The target is the protein component of ribonuclease P from Gammaproteobacteria.

Target sequence: MTHDNRFPRQARLLNSRAYTQVFSDVQFKTGNRHLLMLATQTRAPEPSQSRLGIIVARKHLKRAVDRNRIKRLVRESFRHRQNDIPSLDVIVLARPGIGTLDNQQLYQQLDRLWSKLSHQVDSTSL

Starting minibinder sequence: MEEDIRDVMGAFLDMVREGPISEWEYYRRTFYKYLRNQLPGNEALIKKWMRKFDAGMERIRRAQ

In silico complex, binder last:
């Protein structure tokens, strides 16, 4: 087995056009003071495959290590929750102030938002 | 709502700044589609946001 495949390419929005497709057709949205999640039905070749895109602006977090910490936690929370949010392309956008959250606080907020997104999807499928 | 659109606009302007110039019209058009998705039927407010976006793109262009 290869070294850590927690976030494979098929679970990623790989280019600007994939991100853009989500923005142009937002079907589900949730967020709080620090995070915004925008989602639409997946356009992955595999219909059940959810995919993740992450946006952390340099003006919110100037240091790359700080931006990479946010990205790692978003990816990890997505991996743990992706069975609850099948068939979605999701963009997670970091808002100003997110850098003040420690890992536990950030993970808790992400997990709550994934739960909210899952409930929206379930409600709409009725 | 206004805070969401402002933050999304910032994300698009970051993509403009860091992306190839050949993609700028695509980003602009996509932000417009996002506004139509979020503000259906509100053409006046969509135009207001597009003027803000265009001003941001011009600032980026001048900084190059």
């Amino acid at each position: 087995m290869t070294h850590d495949n927690r976030f494979p390419r098929q679970a990623r929005l790989l280019n600007s056009r994939a991100y853009t497709q989500v923005f142009s057709d937002v079907q589900f949205k949730t967020g709080n003071r620090h995070l915004l999640m925008l989602a639409t039905q997946t356009r992955a070749p595999e219909p059940s495959q959810s995919r993740l895109g992450i946006i952390v602006a340099r003006k919110h977090l100037k240091r790359a290590v700080d931006r990479n910490r946010i990205k790692r936690l978003v990816r990890e929370s997505f991996r743990h929750r992706q069975n609850d949010i099948p068939s979605l392309d999701v963009i997670v956008l970091a808002r100003p102030g997110i850098g003040t959250l420690d890992n536990q606080q950030l993970y808790q907020q992400l997990d709550r938002l994934w739960s909210k997104l899952s409930h929206q999807v379930d409600s709409t499928s009725l | 709502m206004e805070e969401d659109i402002r933050d999304v606009m910032g994300a698009f302007l970051d993509m403009v700044r860091e992306g190839p110039i050949s993609e700028w019209e695509y980003y602009r058009r996509t932000f417009y589609k996002y506004l139509r998705n979020q503000l259906p039927g509100n053409e006046a407010l969509i135009k207001k946001w597009m003027r803000k976006f265009d001003a941001g793109m011009e600032r980026i262009r001048r900084a190059q």

Nothing here is measured in the lab: all structures and effects on binding are computed predictions.

## Mutant 1: Tyr34Trp

Q: Tyr34, in the binder's second helix, rests against the target's Phe23 and Val26. What happens when it becomes tryptophan?

A: The mutation is predicted to impair binding severely, so the starting sequence remains the working design. No reliable bound arrangement emerges, leaving no new contacts to inspect. The larger double ring may simply not fit this hydrophobic patch.

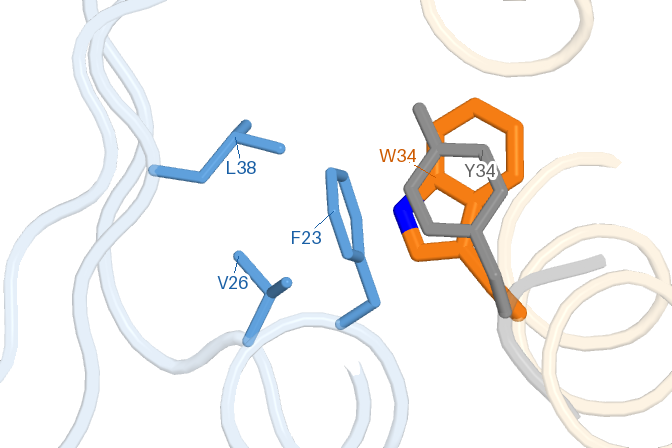
Tyr34Trp, with the old side chain in gray, the new one in orange, and target residues Phe23, Val26 and Leu38 in blue. Only one of the repeated predictions is pictured each time, with dashes for its possible hydrogen bonds; the description keeps to bonds found in a majority of the models.

## Mutant 2: Ala11Phe

Q: In the binder's first helix, Ala11 touches Ile55 on a target strand. How does a much larger phenylalanine fare?

A: It is predicted to be neutral and is not kept. The ring reaches the target's Tyr19 and Phe23 as well as Ile55, so there appears to be room here, but little reward for filling it.

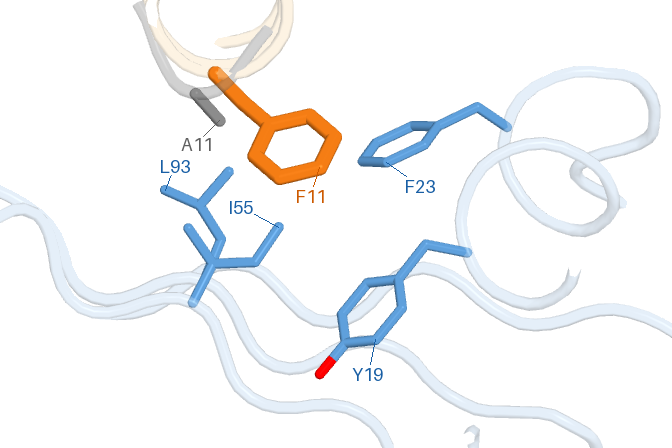
Ala11Phe beside target residues Tyr19, Phe23, Ile55 and Leu93.

## Mutant 3: Met1Asn

Q: Met1 sits in a loop at the binder's N-terminus and only grazes the target's Lys29. Does changing it to asparagine matter?

A: The predicted effect is positive, and Met1Asn enters the working design. Asn1 is just as loosely associated with Lys29, so the contacts do not explain the gain. Perhaps a polar side chain suits this peripheral position better than a greasy one.

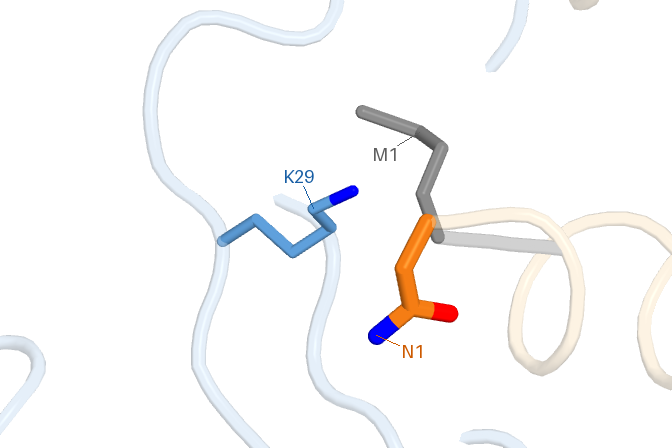
Met1Asn with the target's Lys29.

## Mutant 4: Asn37Phe

Q: Asn37, in the binder's second helix, lies against the target's Ser24, Asp25 and Val26 and hydrogen-bonds to the Val26 backbone. What does phenylalanine do here?

A: It is predicted to be strongly deleterious, and Asn37 stays. Of those partners, the ring touches only Val26, and contacts elsewhere rearrange. Phenylalanine's side chain cannot form the hydrogen bond, which probably helps hold the binder against this target loop.

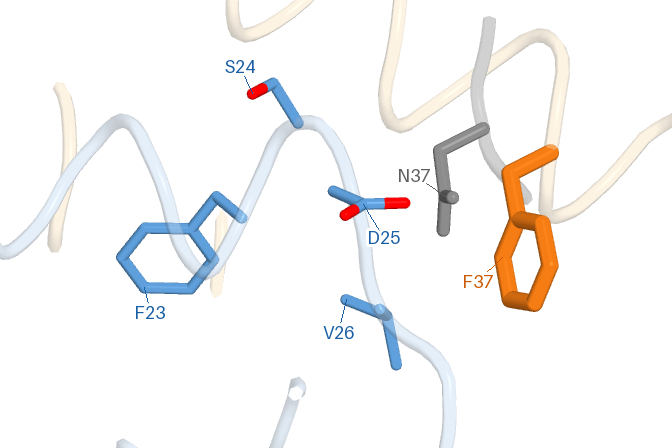
Asn37Phe alongside target residues Phe23, Ser24, Asp25 and Val26.

## Mutant 5: Ala11Ile

Q: In the working design, Ala11 makes only faint contact with the target's Ile55 and Leu93. What about a branched isoleucine?

A: Predicted binding is essentially unchanged, so alanine remains. Ile11 nestles against the target's Phe23, Ile55 and Leu93, while binder Glu18 loses its salt bridge to target Arg58. As with phenylalanine, extra hydrophobic bulk seems tolerated without offering a net advantage.

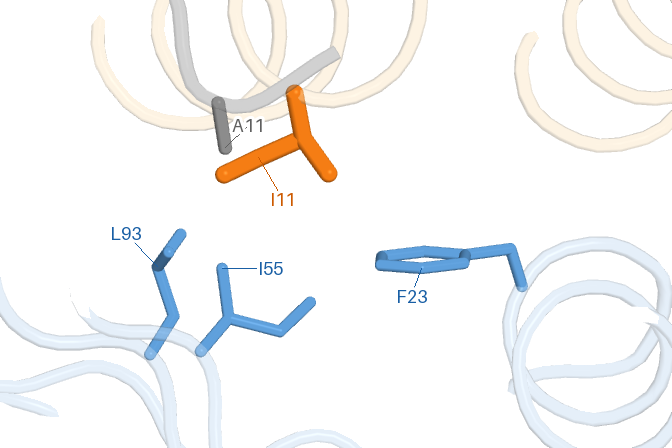
Ala11Ile among target residues Phe23, Ile55 and Leu93.

## Mutant 6: Gln38Tyr

Q: Gln38, in the binder's second helix, hydrogen-bonds to the target's Lys29. How does tyrosine compare?

A: Tyrosine is predicted to impair binding and is dropped. It still hydrogen-bonds to Lys29 and also leans against it, so local contacts do not account for the decline. The ring may nudge the binder, since its Asp14 and Glu18 stop resting against the target's Ala57 and Arg58, though neutral mutants show that loss too.

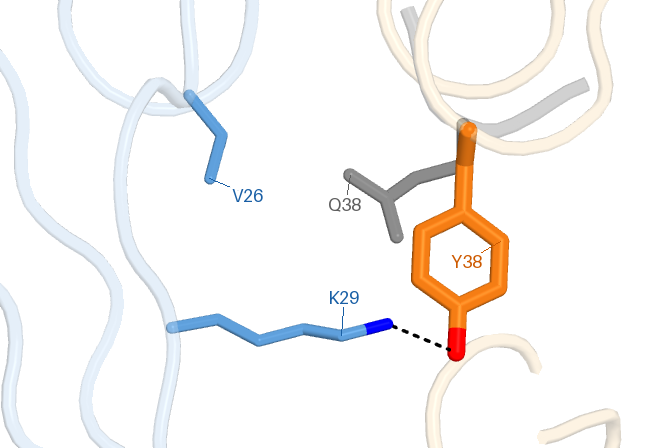
Gln38Tyr near target residues Val26 and Lys29.

## Mutant 7: Glu18Gln

Q: The binder's Glu18, in the first helix, forms a salt bridge with the target's Arg58. What follows when glutamine keeps the shape but removes the charge?

A: The predicted effect is negligible, and the working design keeps Glu18. Gln18 merely brushes Arg58. That salt bridge apparently contributes little, as is common for charge pairs that compete with surrounding water.

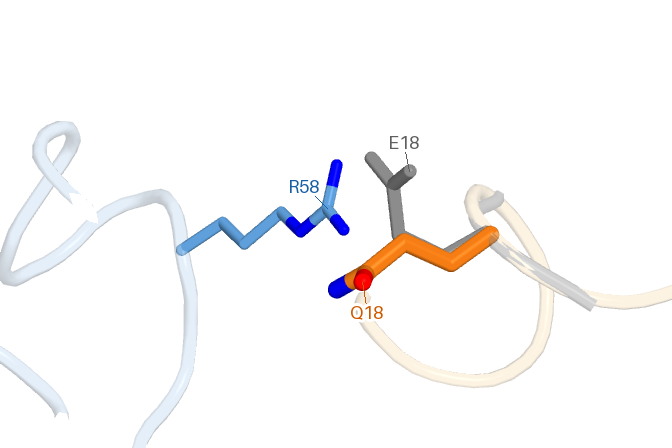
Glu18Gln with the target's Arg58.

## Mutant 8: Asp7Glu

Q: Asp7, in the binder's first helix, pairs with the target's positively charged Arg95. What if it grows by a methylene group into glutamate?

A: The change is predicted to be neutral and is not carried forward. Glu7 gives up the salt bridge, instead hydrogen-bonding to the target's His60 and touching Leu93. The new interactions may roughly repay the lost one.

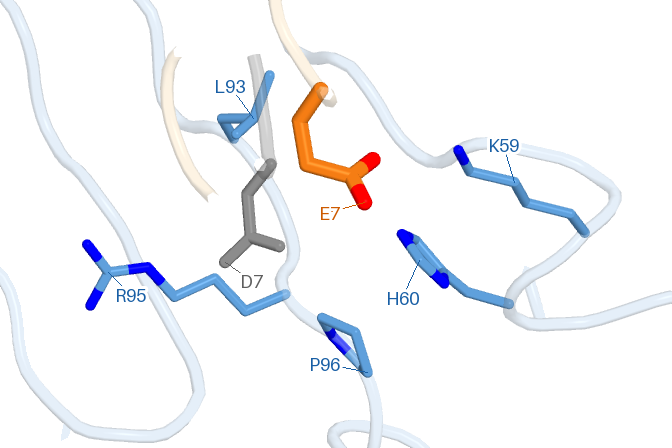
Asp7Glu amid target residues including His60, Leu93 and Arg95.

## Mutant 9: Asp4Lys

Q: Early in the binder's first helix, Asp4 forms salt bridges with the target's Lys29 and Arg95 and sits against Leu36. What does reversing its charge with lysine do?

A: The predicted effect is strongly negative, so Asp4 stays. Lys4 has only glancing contact with Arg95, and the salt bridges disappear. The likely cost is lost attraction, compounded by placing a positive charge near basic target residues.

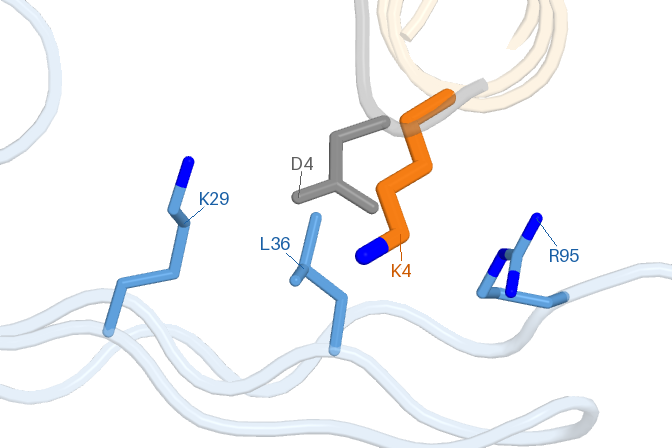
Asp4Lys with target residues Lys29, Leu36 and Arg95.

## Mutant 10: Asp4Gln

Q: And if that same Asp4, paired with the target's Lys29 and Arg95, becomes an uncharged glutamine?

A: This is predicted to be deleterious, though less so than lysine, and is also set aside. Gln4 hydrogen-bonds to Lys29 and still touches target Leu36, while the binder's Glu3 picks up a salt bridge with Arg95. Acidic ranks above neutral and neutral above basic, suggesting that negative charge matters at this particular spot.

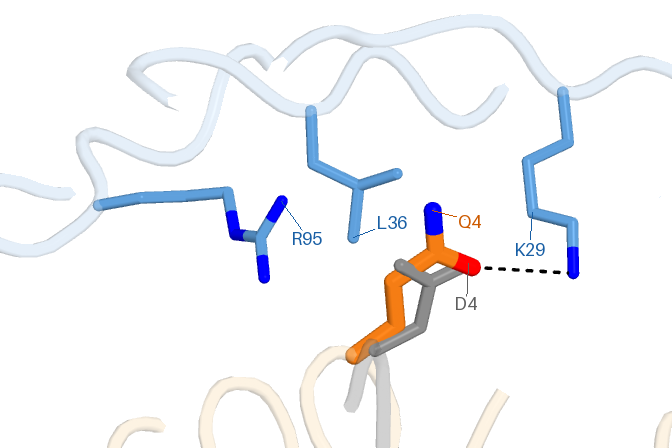
Asp4Gln with target residues Lys29, Leu36 and Arg95.

## Mutant 11: Asp14Leu

Q: Asp14, in the binder's first helix, contacts the target's Ala57 and hydrogen-bonds to the backbone of Arg58. How does a nonpolar leucine do?

A: Binding is predicted to stay about the same, and Asp14 is retained. Leu14 only skims target Ile55, and the binder's Glu18 separates from Arg58. Meanwhile, binder Phe12 and Met15 gain contact with target Thr20, which may offset the losses.

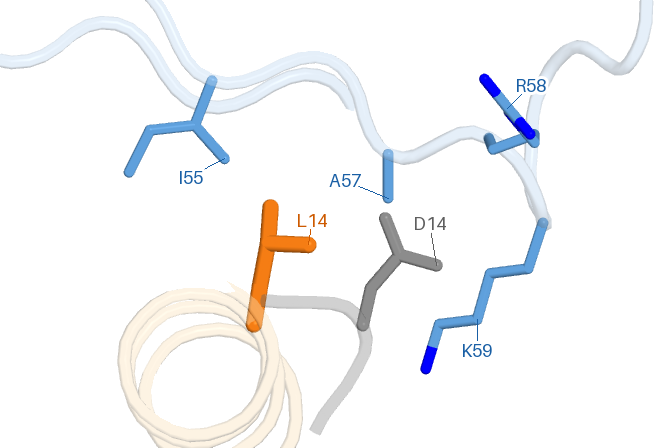
Asp14Leu beside target residues Ile55, Ala57, Arg58 and Lys59.

## Mutant 12: Val8Ile

Q: Val8, in the binder's first helix, presses against the target's Phe23. What comes of a slightly larger isoleucine?

A: The mutation is predicted to be neutral, leaving valine in place. Ile8 keeps Phe23 and extends to the target's Leu36 and Leu93. Valine seems to supply enough hydrophobic surface already.

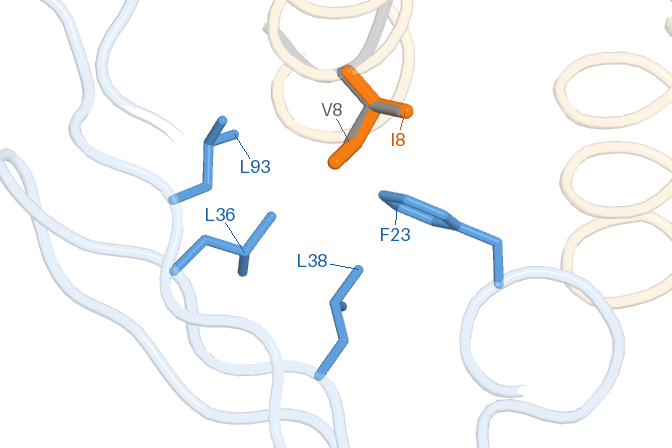
Val8Ile among target residues Phe23, Leu36, Leu38 and Leu93.

## Mutant 13: Tyr26His

Q: In the binder's second helix, Tyr26 lies along the target's Ser16 and Thr20, hydrogen-bonding to Thr20 and the Ser16 backbone. What happens with histidine?

A: Histidine is predicted to improve binding, making the working design Met1Asn + Tyr26His. His26 keeps the hydrogen bond to Thr20 and settles against both it and target Arg17, while binder Tyr27 also reaches Thr20. A smaller polar ring may let the helices fit together more comfortably.

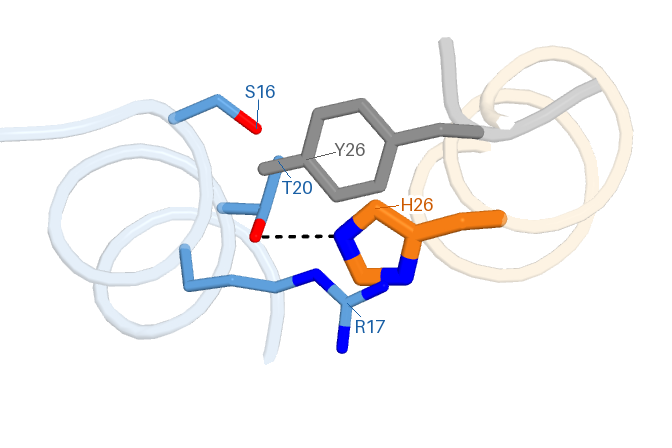
Tyr26His next to target residues Ser16, Arg17 and Thr20.

## Mutant 14: Glu3Arg

Q: Glu3, in the binder's first helix, has marginal contact with the target's Arg95. How does a switch to positively charged arginine play out?

A: The predicted effect is neutral, and Glu3 remains. Arg3 hydrogen-bonds to the backbone of target Arg33 and lies against Arg95, bringing like charges together. The added contact and the repulsion plausibly cancel.

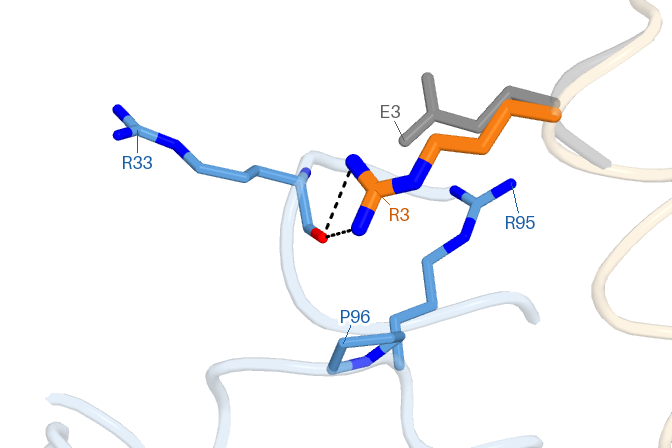
Glu3Arg near target residues Arg33, Arg95 and Pro96.

## Mutant 15: Phe12Leu

Q: The binder's Phe12, in the first helix, meets the target's Phe23. What if leucine replaces the aromatic ring?

A: The swap is predicted to be beneficial, and Phe12Leu joins the working design. Leu12 still touches Phe23. Further along the helix, binder Asp4 now sits snugly against target Lys29, and binder Asp7 against target Leu93 and Arg95. The smaller side chain may allow the first helix to seat more closely.

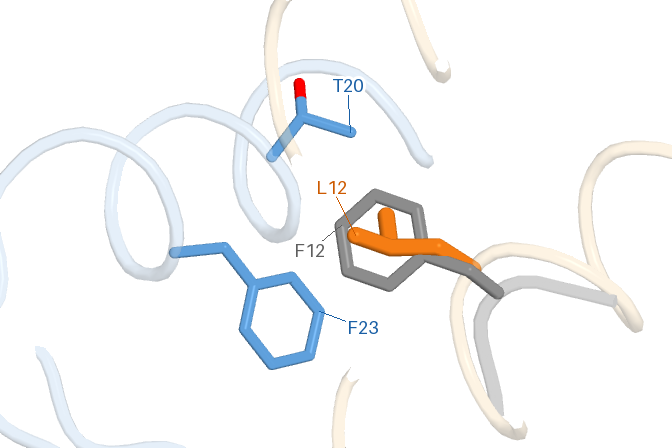
Phe12Leu with target residues Thr20 and Phe23.

## Mutant 16: Thr30Phe

Q: Thr30, in the binder's second helix, contacts Thr20 and Phe23 on the target's helix. What is the effect of phenylalanine here?

A: It is predicted to impair binding sharply, so Thr30 stays. Phe30 keeps those contacts and adds target Ser24, but the binder shifts, and its Asp4 loses the salt bridge to target Arg95 and its close fit with Lys29 and Leu36. The ring probably acts as a wedge, disturbing a distant anchor.

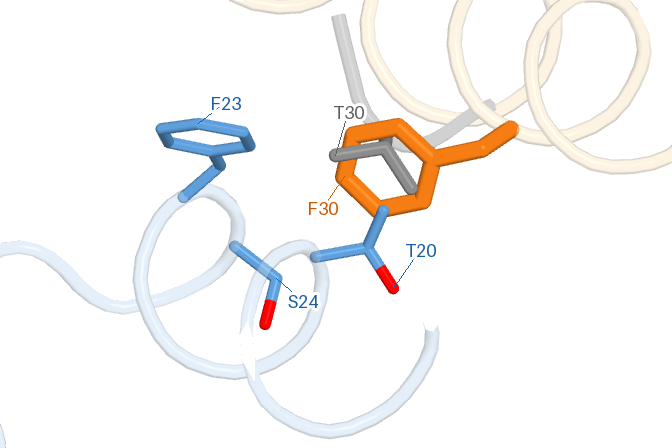
Thr30Phe beside target residues Thr20, Phe23 and Ser24.

## Mutant 17: Asn1Glu

Q: Asn1, at the binder's tip, hardly reaches the target's Lys29. Does a negatively charged glutamate change anything?

A: It is predicted to be neutral, and Asn1 is kept. Glu1 forms no lasting contact with the target, despite the nearby lysine. This fits the idea that polarity matters more here than any specific partner.

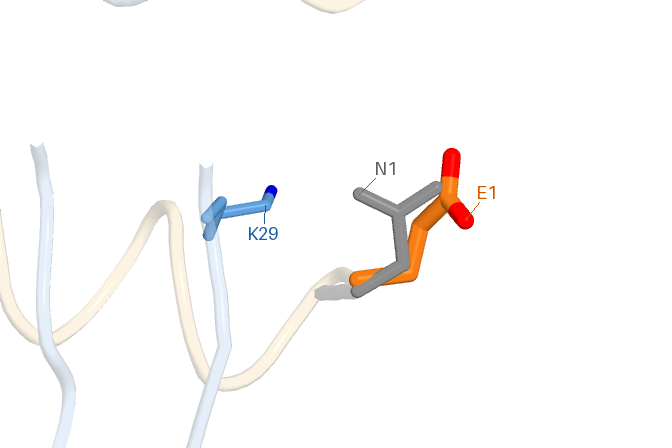
Asn1Glu with the target's Lys29.

## Mutant 18: Tyr27Asn

Q: Tyr27, in the binder's second helix, leans on the target's Thr20. How does a small, polar asparagine compare?

A: Predicted binding holds about level, and the working design is unchanged. Asn27 scarcely meets Thr20, which suggests that the ring's contact is dispensable.

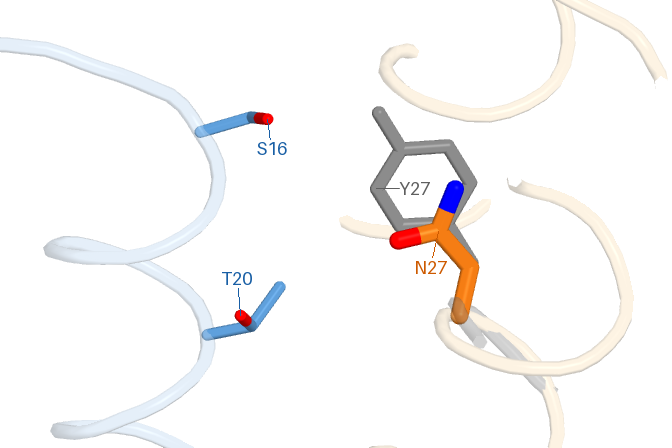
Tyr27Asn near target residues Ser16 and Thr20.

## What this target wants from a binder

The best design in the series is Met1Asn + Phe12Leu + Tyr26His, which is predicted to improve binding greatly over the start.

Final sequence: NEEDIRDVMGALLDMVREGPISEWEHYRRTFYKYLRNQLPGNEALIKKWMRKFDAGMERIRRAQ

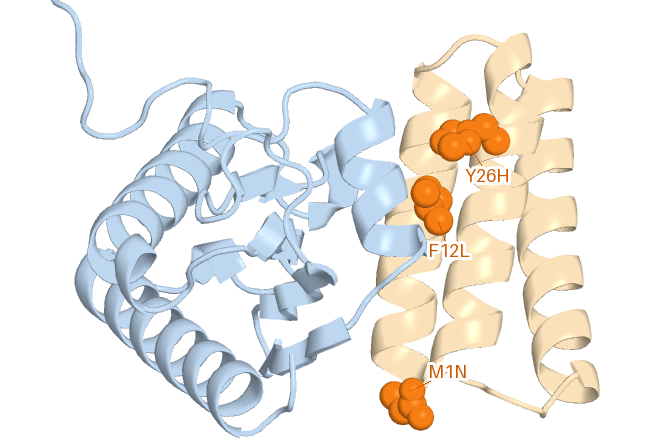
The final complex, with the target in pale blue, the binder in pale orange, and side chains that differ from the start as orange spheres.

The predictions favor an acidic residue at binder position 4, where aspartate pairs with the target's Lys29 and Arg95. Around the target's Phe23, they favor moderately sized side chains, the binder's Val8, Leu12 and Thr30, together with Tyr34. For hydrogen bonding, they favor binder His26 at target Thr20, binder Asn37 at the target's Val26 backbone, and binder Gln38 at target Lys29. A polar first residue also ranks above methionine.

The changes to avoid are removing or reversing the charge at binder position 4 and introducing larger aromatic side chains at 30, 34, 37 or 38. Positions 3, 7, 8, 11, 14, 18 and 27 tolerate the mutations tried, without predicted gain. On this surface, the predictions appear to reward matched charge and a comfortable fit more than additional contact.